Editing a nanobody against a PepSY domain-containing protein

The target, a PepSY domain-containing protein from the Terrabacteria group: MLEVKEAVRIATEYIQTLFNEKQIPELRLEEVELTPDNRFWEVTLSFVVREPTAYLSLGDAARTREYKIFRINAETGQVQSMKIRKV

The starting nanobody, numbered sequentially along its chain: QVQLQESGGGLVQPGGSLRLSCAASGFTISDYNMGWFRQAPGKEREFVAASLVENLLLNYADSVKGRFTISTDNAKNTVYLQMNSLNSGDTAVYYCAAFKLSRKFRNSGIPVDYWGQGTQVTVSS

Predicted starting complex, target first:
């Protein structure tokens, strides 16, 4: 079974590859949880997205923080899904 | 014999800078996530910054983002906090911390394995 550290690494590298960027703005670890059946790690990362309509505010008031939940197979390290976290 | 020893605190004027150091002994910092917390008088200890997964992720509290930088030197077994653009809200005792991610981790409530003894930072004119 993957350790929690490796699950976080896999999720982080996955999102960096998807965005083709090594430094995603304000990338942050929010949560990690092993599913009750011990089959998956669920890793929540968040980051800042600058809204295209931010010209209404010079103080960056249109910045938003997006949250992504990664489901990672605890045996293989395969990313099963990446979903937007609904609040 | 685990010990975390902070240094570099002191009195500084608003807008000034300080660099805190935390030397670890009895364990290897690369085996842990290293971080900084602070506690102002009459308040609960709060998260400031952490280096997670060997610097792959750097978490900062919103109140310090863009002004503080955490870094590590594994050869010296030491973690640092560079603090710039200090203001009165940064006045606190700063604590070095070592922790591991758990099977149920939340950024809002980090269980710390080892604490340092603290170093006072005071921002006043």
């Amino acid at each position: 079974m993957l350790e929690v550290k490796e699950a976080v690494r896999i999720a982080t590298e996955y999102i960096q590859t998807l965005f083709n960027e090594k430094q995603i703005p304000e990338l942050r670890l929010e949560e990690v949880e092993l599913t009750p059946d011990n089959r998956f790690w669920e890793v929540t990362l968040s980051f800042v997205v600058r809204e295209p309509t931010a010209y209404l505010s010079l103080g960056d008031a249109a910045r938003t923080r997006e949250y992504k939940i990664f489901r990672i197979n605890a045996e293989t390290g395969q990313v099963q899904s990446m979903k937007i976290r609904k609040v | 014999q685990v010990q975390l020893q902070e240094s570099g605190g002191g009195l500084v004027q608003p807008g000034g800078s300080l660099r805190l150091s935390c030397a670890a002994s009895g364990f290897t910092i690369s085996d842990y996530n290293m971080g900084w917390f602070r506690q102002a008088p009459g308040k609960e200890r709060e998260f400031v910054a952490a280096s997670l997964v060997e610097n792959l992720l750097l978490n900062y509290a919103d109140s310090v983002k863009g002004r503080f930088t955490i870094s590590t030197d594994n050869a010296k077994n030491t973690v640092y906090l560079q603090m710039n653009s200090l203001n009165s809200g940064d006045t606190a005792v700063y604590y070095c911390a070592a922790f591991k991610l758990s099977r149920k981790f939340r950024n809002s409530g980090i269980p710390v394995d080892y604490w340092g003894q603290g170093t006072q930072v005071t921002v006043s004119s």

Nothing here was measured: all structures and effects on binding are computational predictions.

1. The L56S mutant was predicted to leave the binder less able to bind the target. In the parent, our starting design, Leu56 of CDR2 lay against Arg9 and Thr12 on the target's helix. Serine, short and polar, made no lasting contact there, and binder Lys65 also lost its salt bridge to target Glu26. We kept leucine.

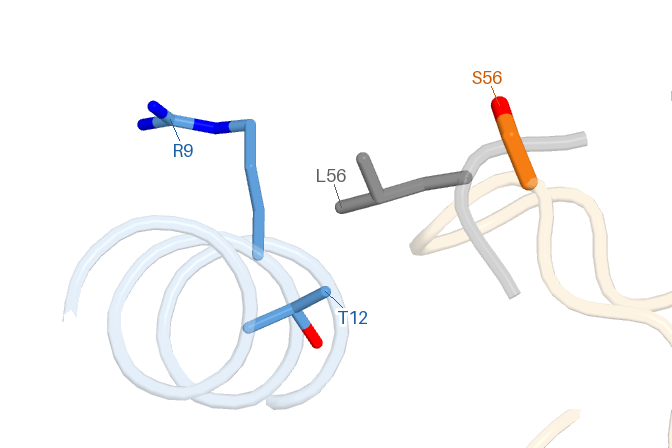
L56S beside target Arg9 and Thr12, with the old side chain in gray, the new one in orange and target residues in blue. In every panel, a dashed line is a polar contact in that particular model; the description keeps to bonds found in a majority of the models.

2. For L56Q, predicted binding was impaired. Glutamine is longer than serine, yet it too let go of target Arg9 and Thr12. The loop's contacts shifted: binder Asn55 gained a hydrogen bond to Thr12, while binder Glu54 lost its salt bridge to target Lys5. Length alone apparently could not replace leucine's nonpolar surface.

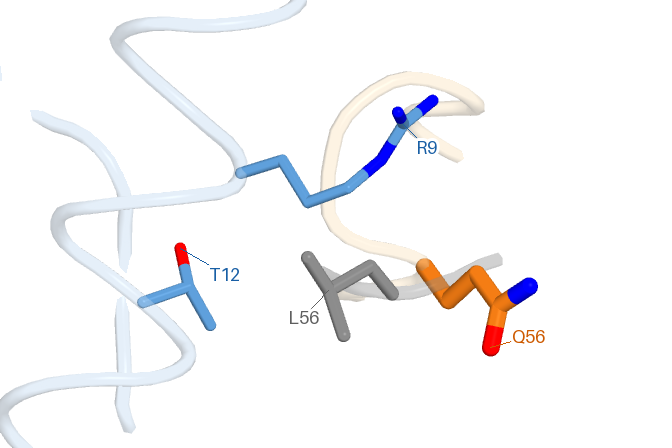
L56Q with target Arg9 and Thr12.

3. N59L made modelled binding weaker. The parent's Asn59, also in CDR2, rested on target Arg28 and hydrogen-bonded to the backbone of target Leu29. Leucine, similar in size but without a polar group, kept only the packing. The salt bridge from binder Asp62 to Arg28 went too, and new hydrogen bonds elsewhere did not seem to compensate.

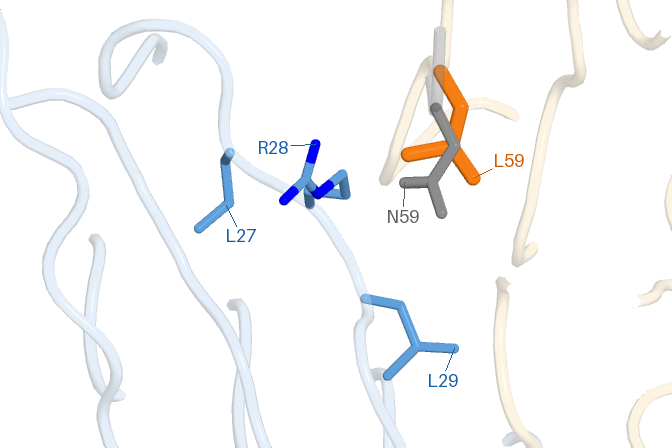
N59L with target Leu27, Arg28 and Leu29.

4. With S30R, the prediction suggested little or no change in affinity. Ser30 in the binder's CDR1 only grazed target Lys5, and arginine found no stable partner. There was probably little to lose at this edge, and the parent stayed.

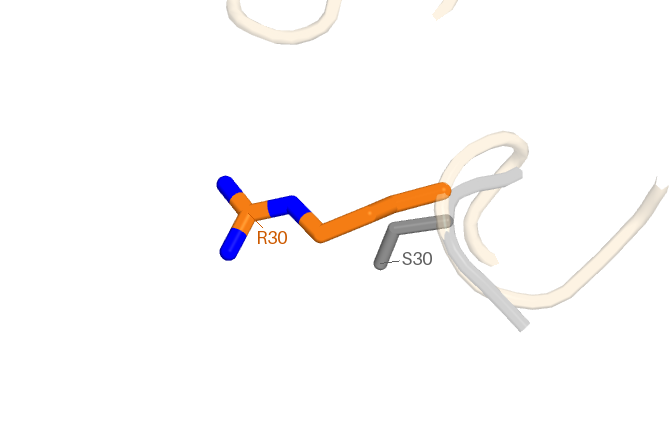
S30R, with no target residue near enough to be drawn.

5. L56R amounted to a predicted setback. Like glutamine, arginine gave up the contacts with target Arg9 and Thr12, and binder Val53 came away from target Lys5 and Val8. A positive charge near Arg9 may have been unwelcome, but serine and glutamine fared poorly without one, so lost nonpolar packing is the likelier shared cause.

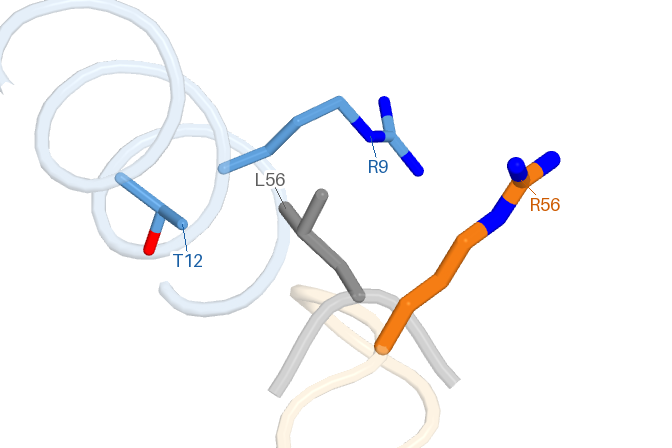
L56R with target Arg9 and Thr12.

6. Engagement of the target by the S102T mutant intensified in the model. Ser102 in CDR3 brushed target Val4, and threonine brushed both Val4 and Val32. Its extra methyl group might suit those nonpolar neighbours or steady the loop, though such faint contacts hardly explain the gain. This mutant became the parent.

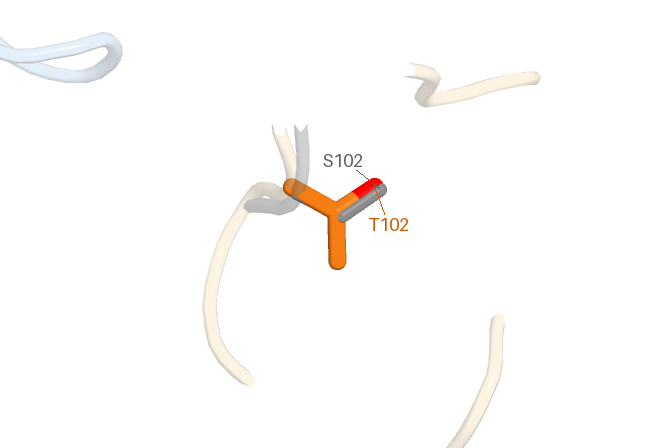
S102T, with no target residue close enough to show.

7. The K104R mutant was expected to bind about as well as its new parent. Lys104 in CDR3 had leaned on target Glu33, whereas arginine only skimmed Val32 and Glu33. The charge was preserved, and the looser contact seemed to matter little. Lysine stayed.

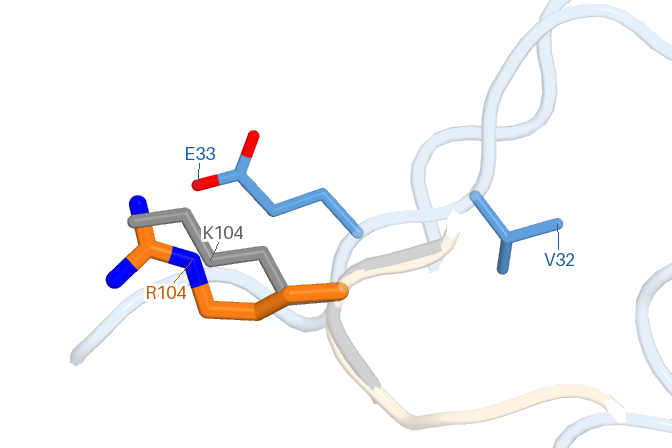
K104R with target Val32 and Glu33.

8. For L101H, predicted binding was severely impaired. Leu101 in CDR3 sat against target Val4, Val8 and Leu29, a hydrophobic patch where the helix meets a strand. Histidine held on to Val4 alone, and other contacts slipped, including that of binder Arg103 with target Leu34. A polar ring was probably a poor fit among these oily side chains, and we kept leucine.

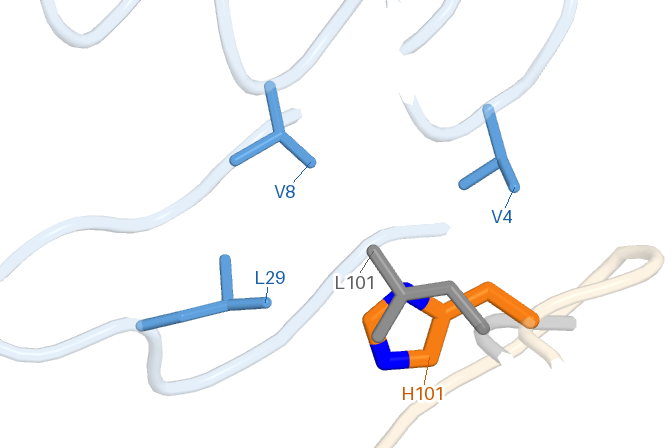
L101H with target Val4, Val8 and Leu29.

9. L56V made no real difference to modelled binding. Valine lost leucine's contact with target Arg9 but stayed on Thr12, which none of the polar replacements had done. Even the loss of the salt bridge from binder Glu54 to target Lys5 was tolerated. A smaller nonpolar side chain appeared sufficient, though it gave no reason to change the parent.

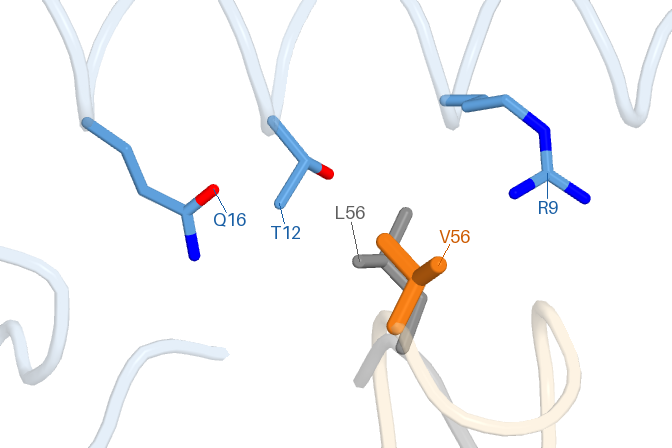
L56V with target Arg9, Thr12 and Gln16.

10. With L58T, the prediction pointed to a possible gain in affinity. This CDR2 position hardly reached target Leu27, as either leucine or threonine. Nearby, binder Leu56 added a contact with target Glu13, while binder Val53 and Glu54 left target Lys5. Threonine, which generally suits strands, may have adjusted how CDR2 sat, but the contacts give no clear explanation. We carried L58T forward alongside S102T.

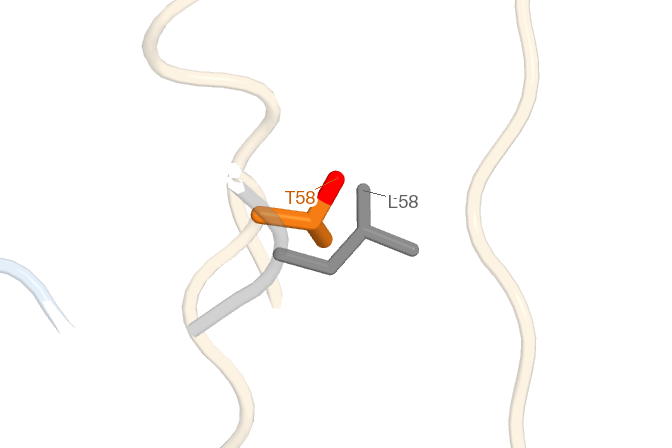
L58T, with no target residue within drawing range.

11. F105W amounted to a predicted improvement. Phe105 in CDR3 had packed against target Leu29, Glu31 and Val32. Tryptophan retained the packing on Leu29 and the backbone-to-backbone hydrogen bond with Val32. Next door, binder Lys104 settled against target Glu33, while binder Arg106 lost its salt bridge to that residue. The larger ring may cover Leu29 better, although it touched fewer target residues, so the reason is uncertain. F105W joined the parent.

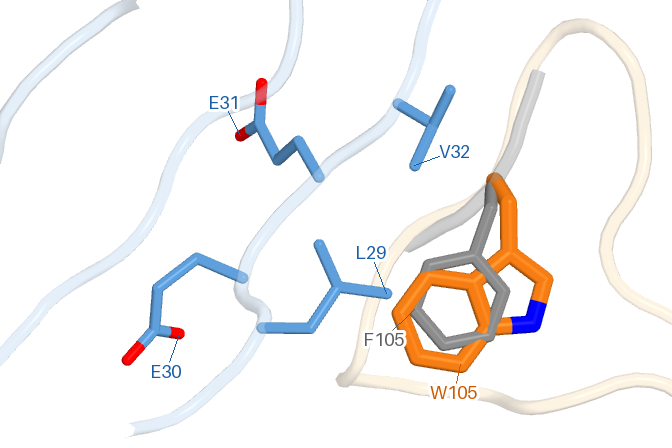
F105W with target Leu29, Glu30, Glu31 and Val32.

12. Engagement of the target by the N107H mutant persisted essentially unchanged in the model. Asparagine and histidine at this CDR3 position both rested on target Glu30 and made the same backbone-to-backbone hydrogen bond with it. Such a bond does not use the side chain, which probably explains the tolerance. Asparagine stayed.

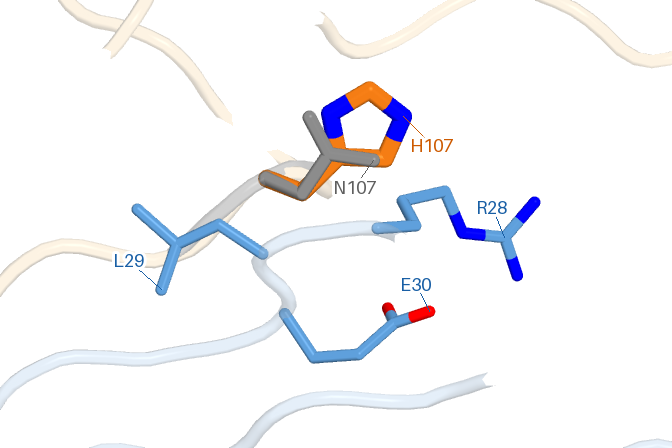
N107H with target Arg28, Leu29 and Glu30.

13. K104R, now made in the parent carrying Thr58 and Trp105, was predicted to leave the binder just as able to bind. This time arginine kept lysine's packing on target Glu33 and added a salt bridge to it. Surface charge pairs often earn little because water competes for both partners, and that may have applied here. We again kept lysine.

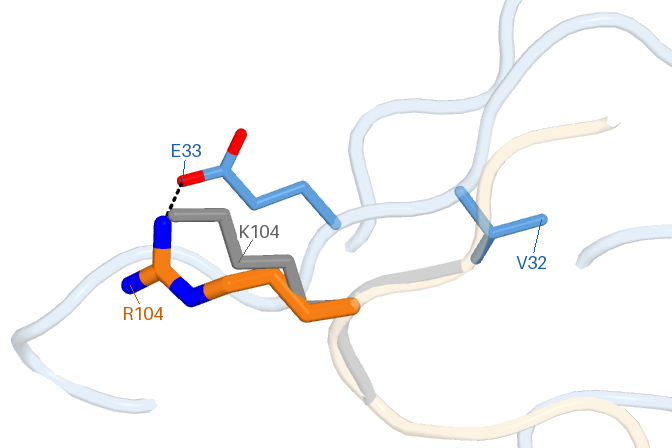
K104R with target Val32 and Glu33.

14. For L101F, predicted binding was about unchanged. Leucine in this parent touched target Val4 and Leu29, and phenylalanine reached Lys5 and Val8 as well. Meanwhile binder Leu56 came off target Arg9, and binder Arg106 lost its salt bridge to target Glu31, perhaps cancelling any benefit. Since this ring was tolerated, histidine's trouble was more likely polarity than bulk. The edit was not kept.

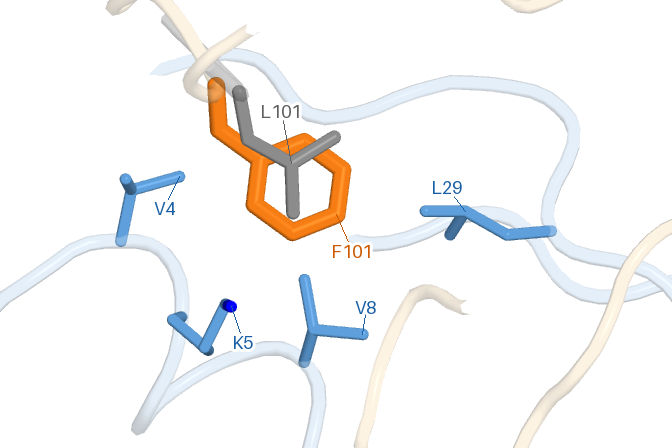
L101F with target Val4, Lys5, Val8 and Leu29.

15. L56Y left modelled binding much the same. Tyrosine covered target Arg9, Thr12 and Glu13, just as the parent's leucine did, and added a hydrogen bond to Glu13. A polar tip was apparently acceptable when a nonpolar ring did the packing, but the extra bond brought no clear advantage, and Leu56 remained.

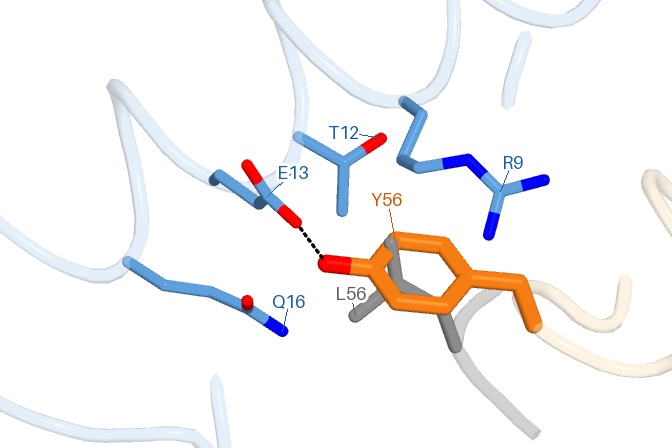
L56Y with target Arg9, Thr12, Glu13 and Gln16.

16. With N59D, the prediction pointed to a possible loss of affinity. Aspartate stayed on target Arg28 but lost both the packing on Leu29 and the hydrogen bond to its backbone. It has nearly the shape of asparagine, but lacks the amide that can donate such a bond. As with N59L, binder Asp62 lost its salt bridge to Arg28. We kept asparagine.

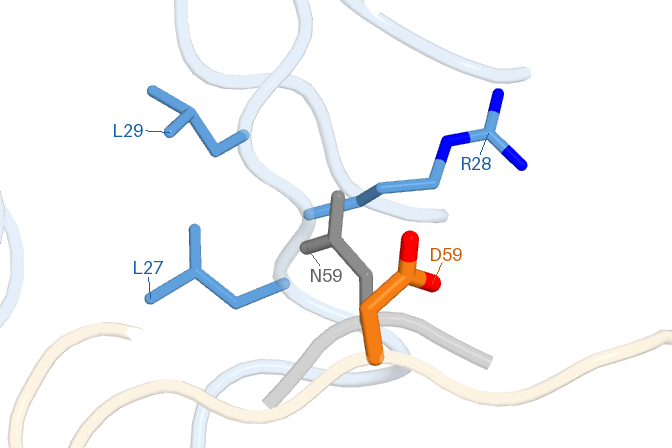
N59D with target Leu27, Arg28 and Leu29.

17. L57I amounted to a neutral change in predicted binding. Leu57 in CDR2 touched target Leu27, and isoleucine extended that to Arg28 and Leu29. Binder Val53 traded target Arg9 for Lys5, and binder Glu54 paired with Arg9. Either nonpolar shape seemed to serve, so the parent stood.

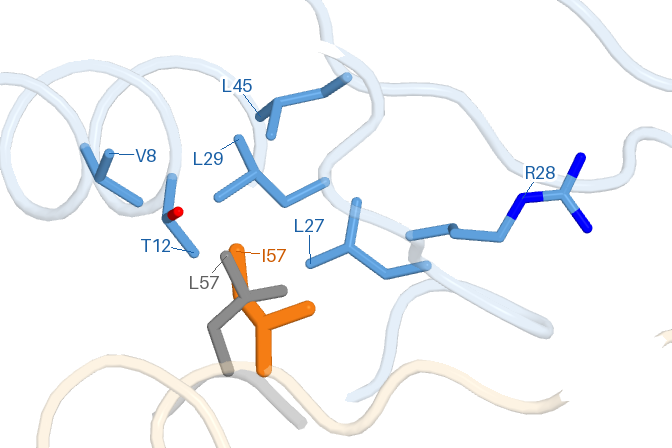
L57I with target Val8, Thr12, Leu27, Arg28, Leu29 and Leu45.

18. Engagement of the target by the N59E mutant waned in the model. Glutamate kept the contact with target Arg28 and even a hydrogen bond to the Leu29 backbone, though it no longer packed against Leu29. That bond alone therefore cannot explain the preference for asparagine. All three replacements cost binder Asp62 its salt bridge to Arg28, suggesting that Asn59 supported the whole local arrangement. It stayed in place.

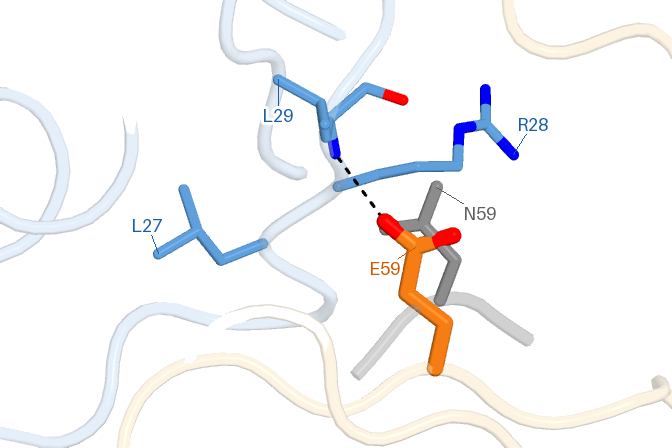
N59E with target Leu27, Arg28 and Leu29.

19. The S30Q mutant was expected to bind no better and no worse than the parent. Glutamine, like serine, made only glancing contact with target Lys5. Together with S30R, this suggested that the CDR1 side chain here contributed little, and we kept serine.

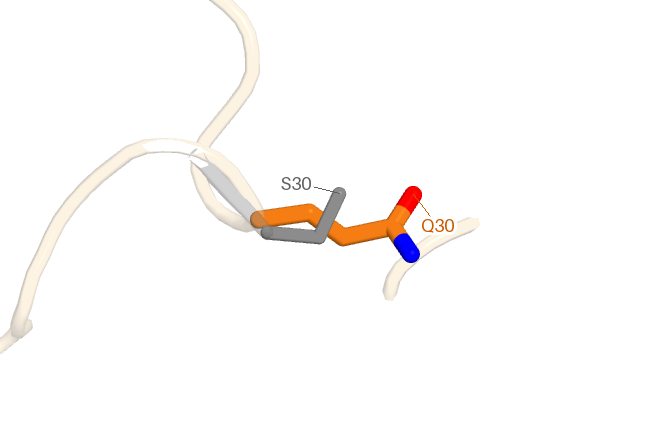
S30Q, with no target residue near enough to appear.

The best design overall was L58T/S102T/F105W, predicted to bind far better than the starting nanobody, with a confidently modelled interface.

Its sequence: QVQLQESGGGLVQPGGSLRLSCAASGFTISDYNMGWFRQAPGKEREFVAASLVENLLTNYADSVKGRFTISTDNAKNTVYLQMNSLNSGDTAVYYCAAFKLTRKWRNSGIPVDYWGQGTQVTVSS

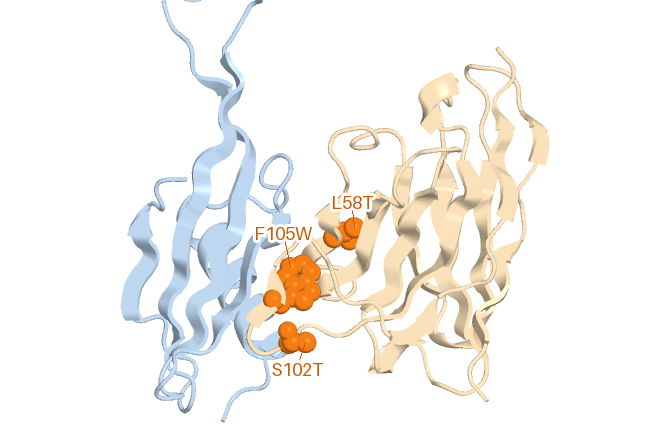
The whole final complex, with the target in pale blue, the binder in pale orange and the side chains changed by L58T/S102T/F105W as orange spheres.

So what does this target want? The predictions favor nonpolar cover for its patch of Val4, Val8 and Leu29: leucine or phenylalanine at binder position 101, and tryptophan over phenylalanine at 105, with binder Leu52 and Val53 completing the cover. They favor a CDR3 lying along the target's strand, where binder Arg103, Trp105 and Asn107 made backbone hydrogen bonds to target Leu34, Val32 and Glu30, and binder Arg106 paired with target Glu31.

In CDR2, they favor leucine, valine or tyrosine at 56 against target Thr12, leucine or isoleucine at 57 against target Leu27, and asparagine at 59 beside target Arg28 and Leu29, with framework Asp62 paired to Arg28. Threonine was preferred at binder positions 58 and 102, although neither had much direct contact.

The predictions argue against histidine at binder position 101 above all, against serine, glutamine or arginine at 56, and against leucine or an acidic residue at 59. Binder positions 30, 104 and 107 tolerated the edits tried, and an added salt bridge or hydrogen bond was not by itself enough to improve predicted binding.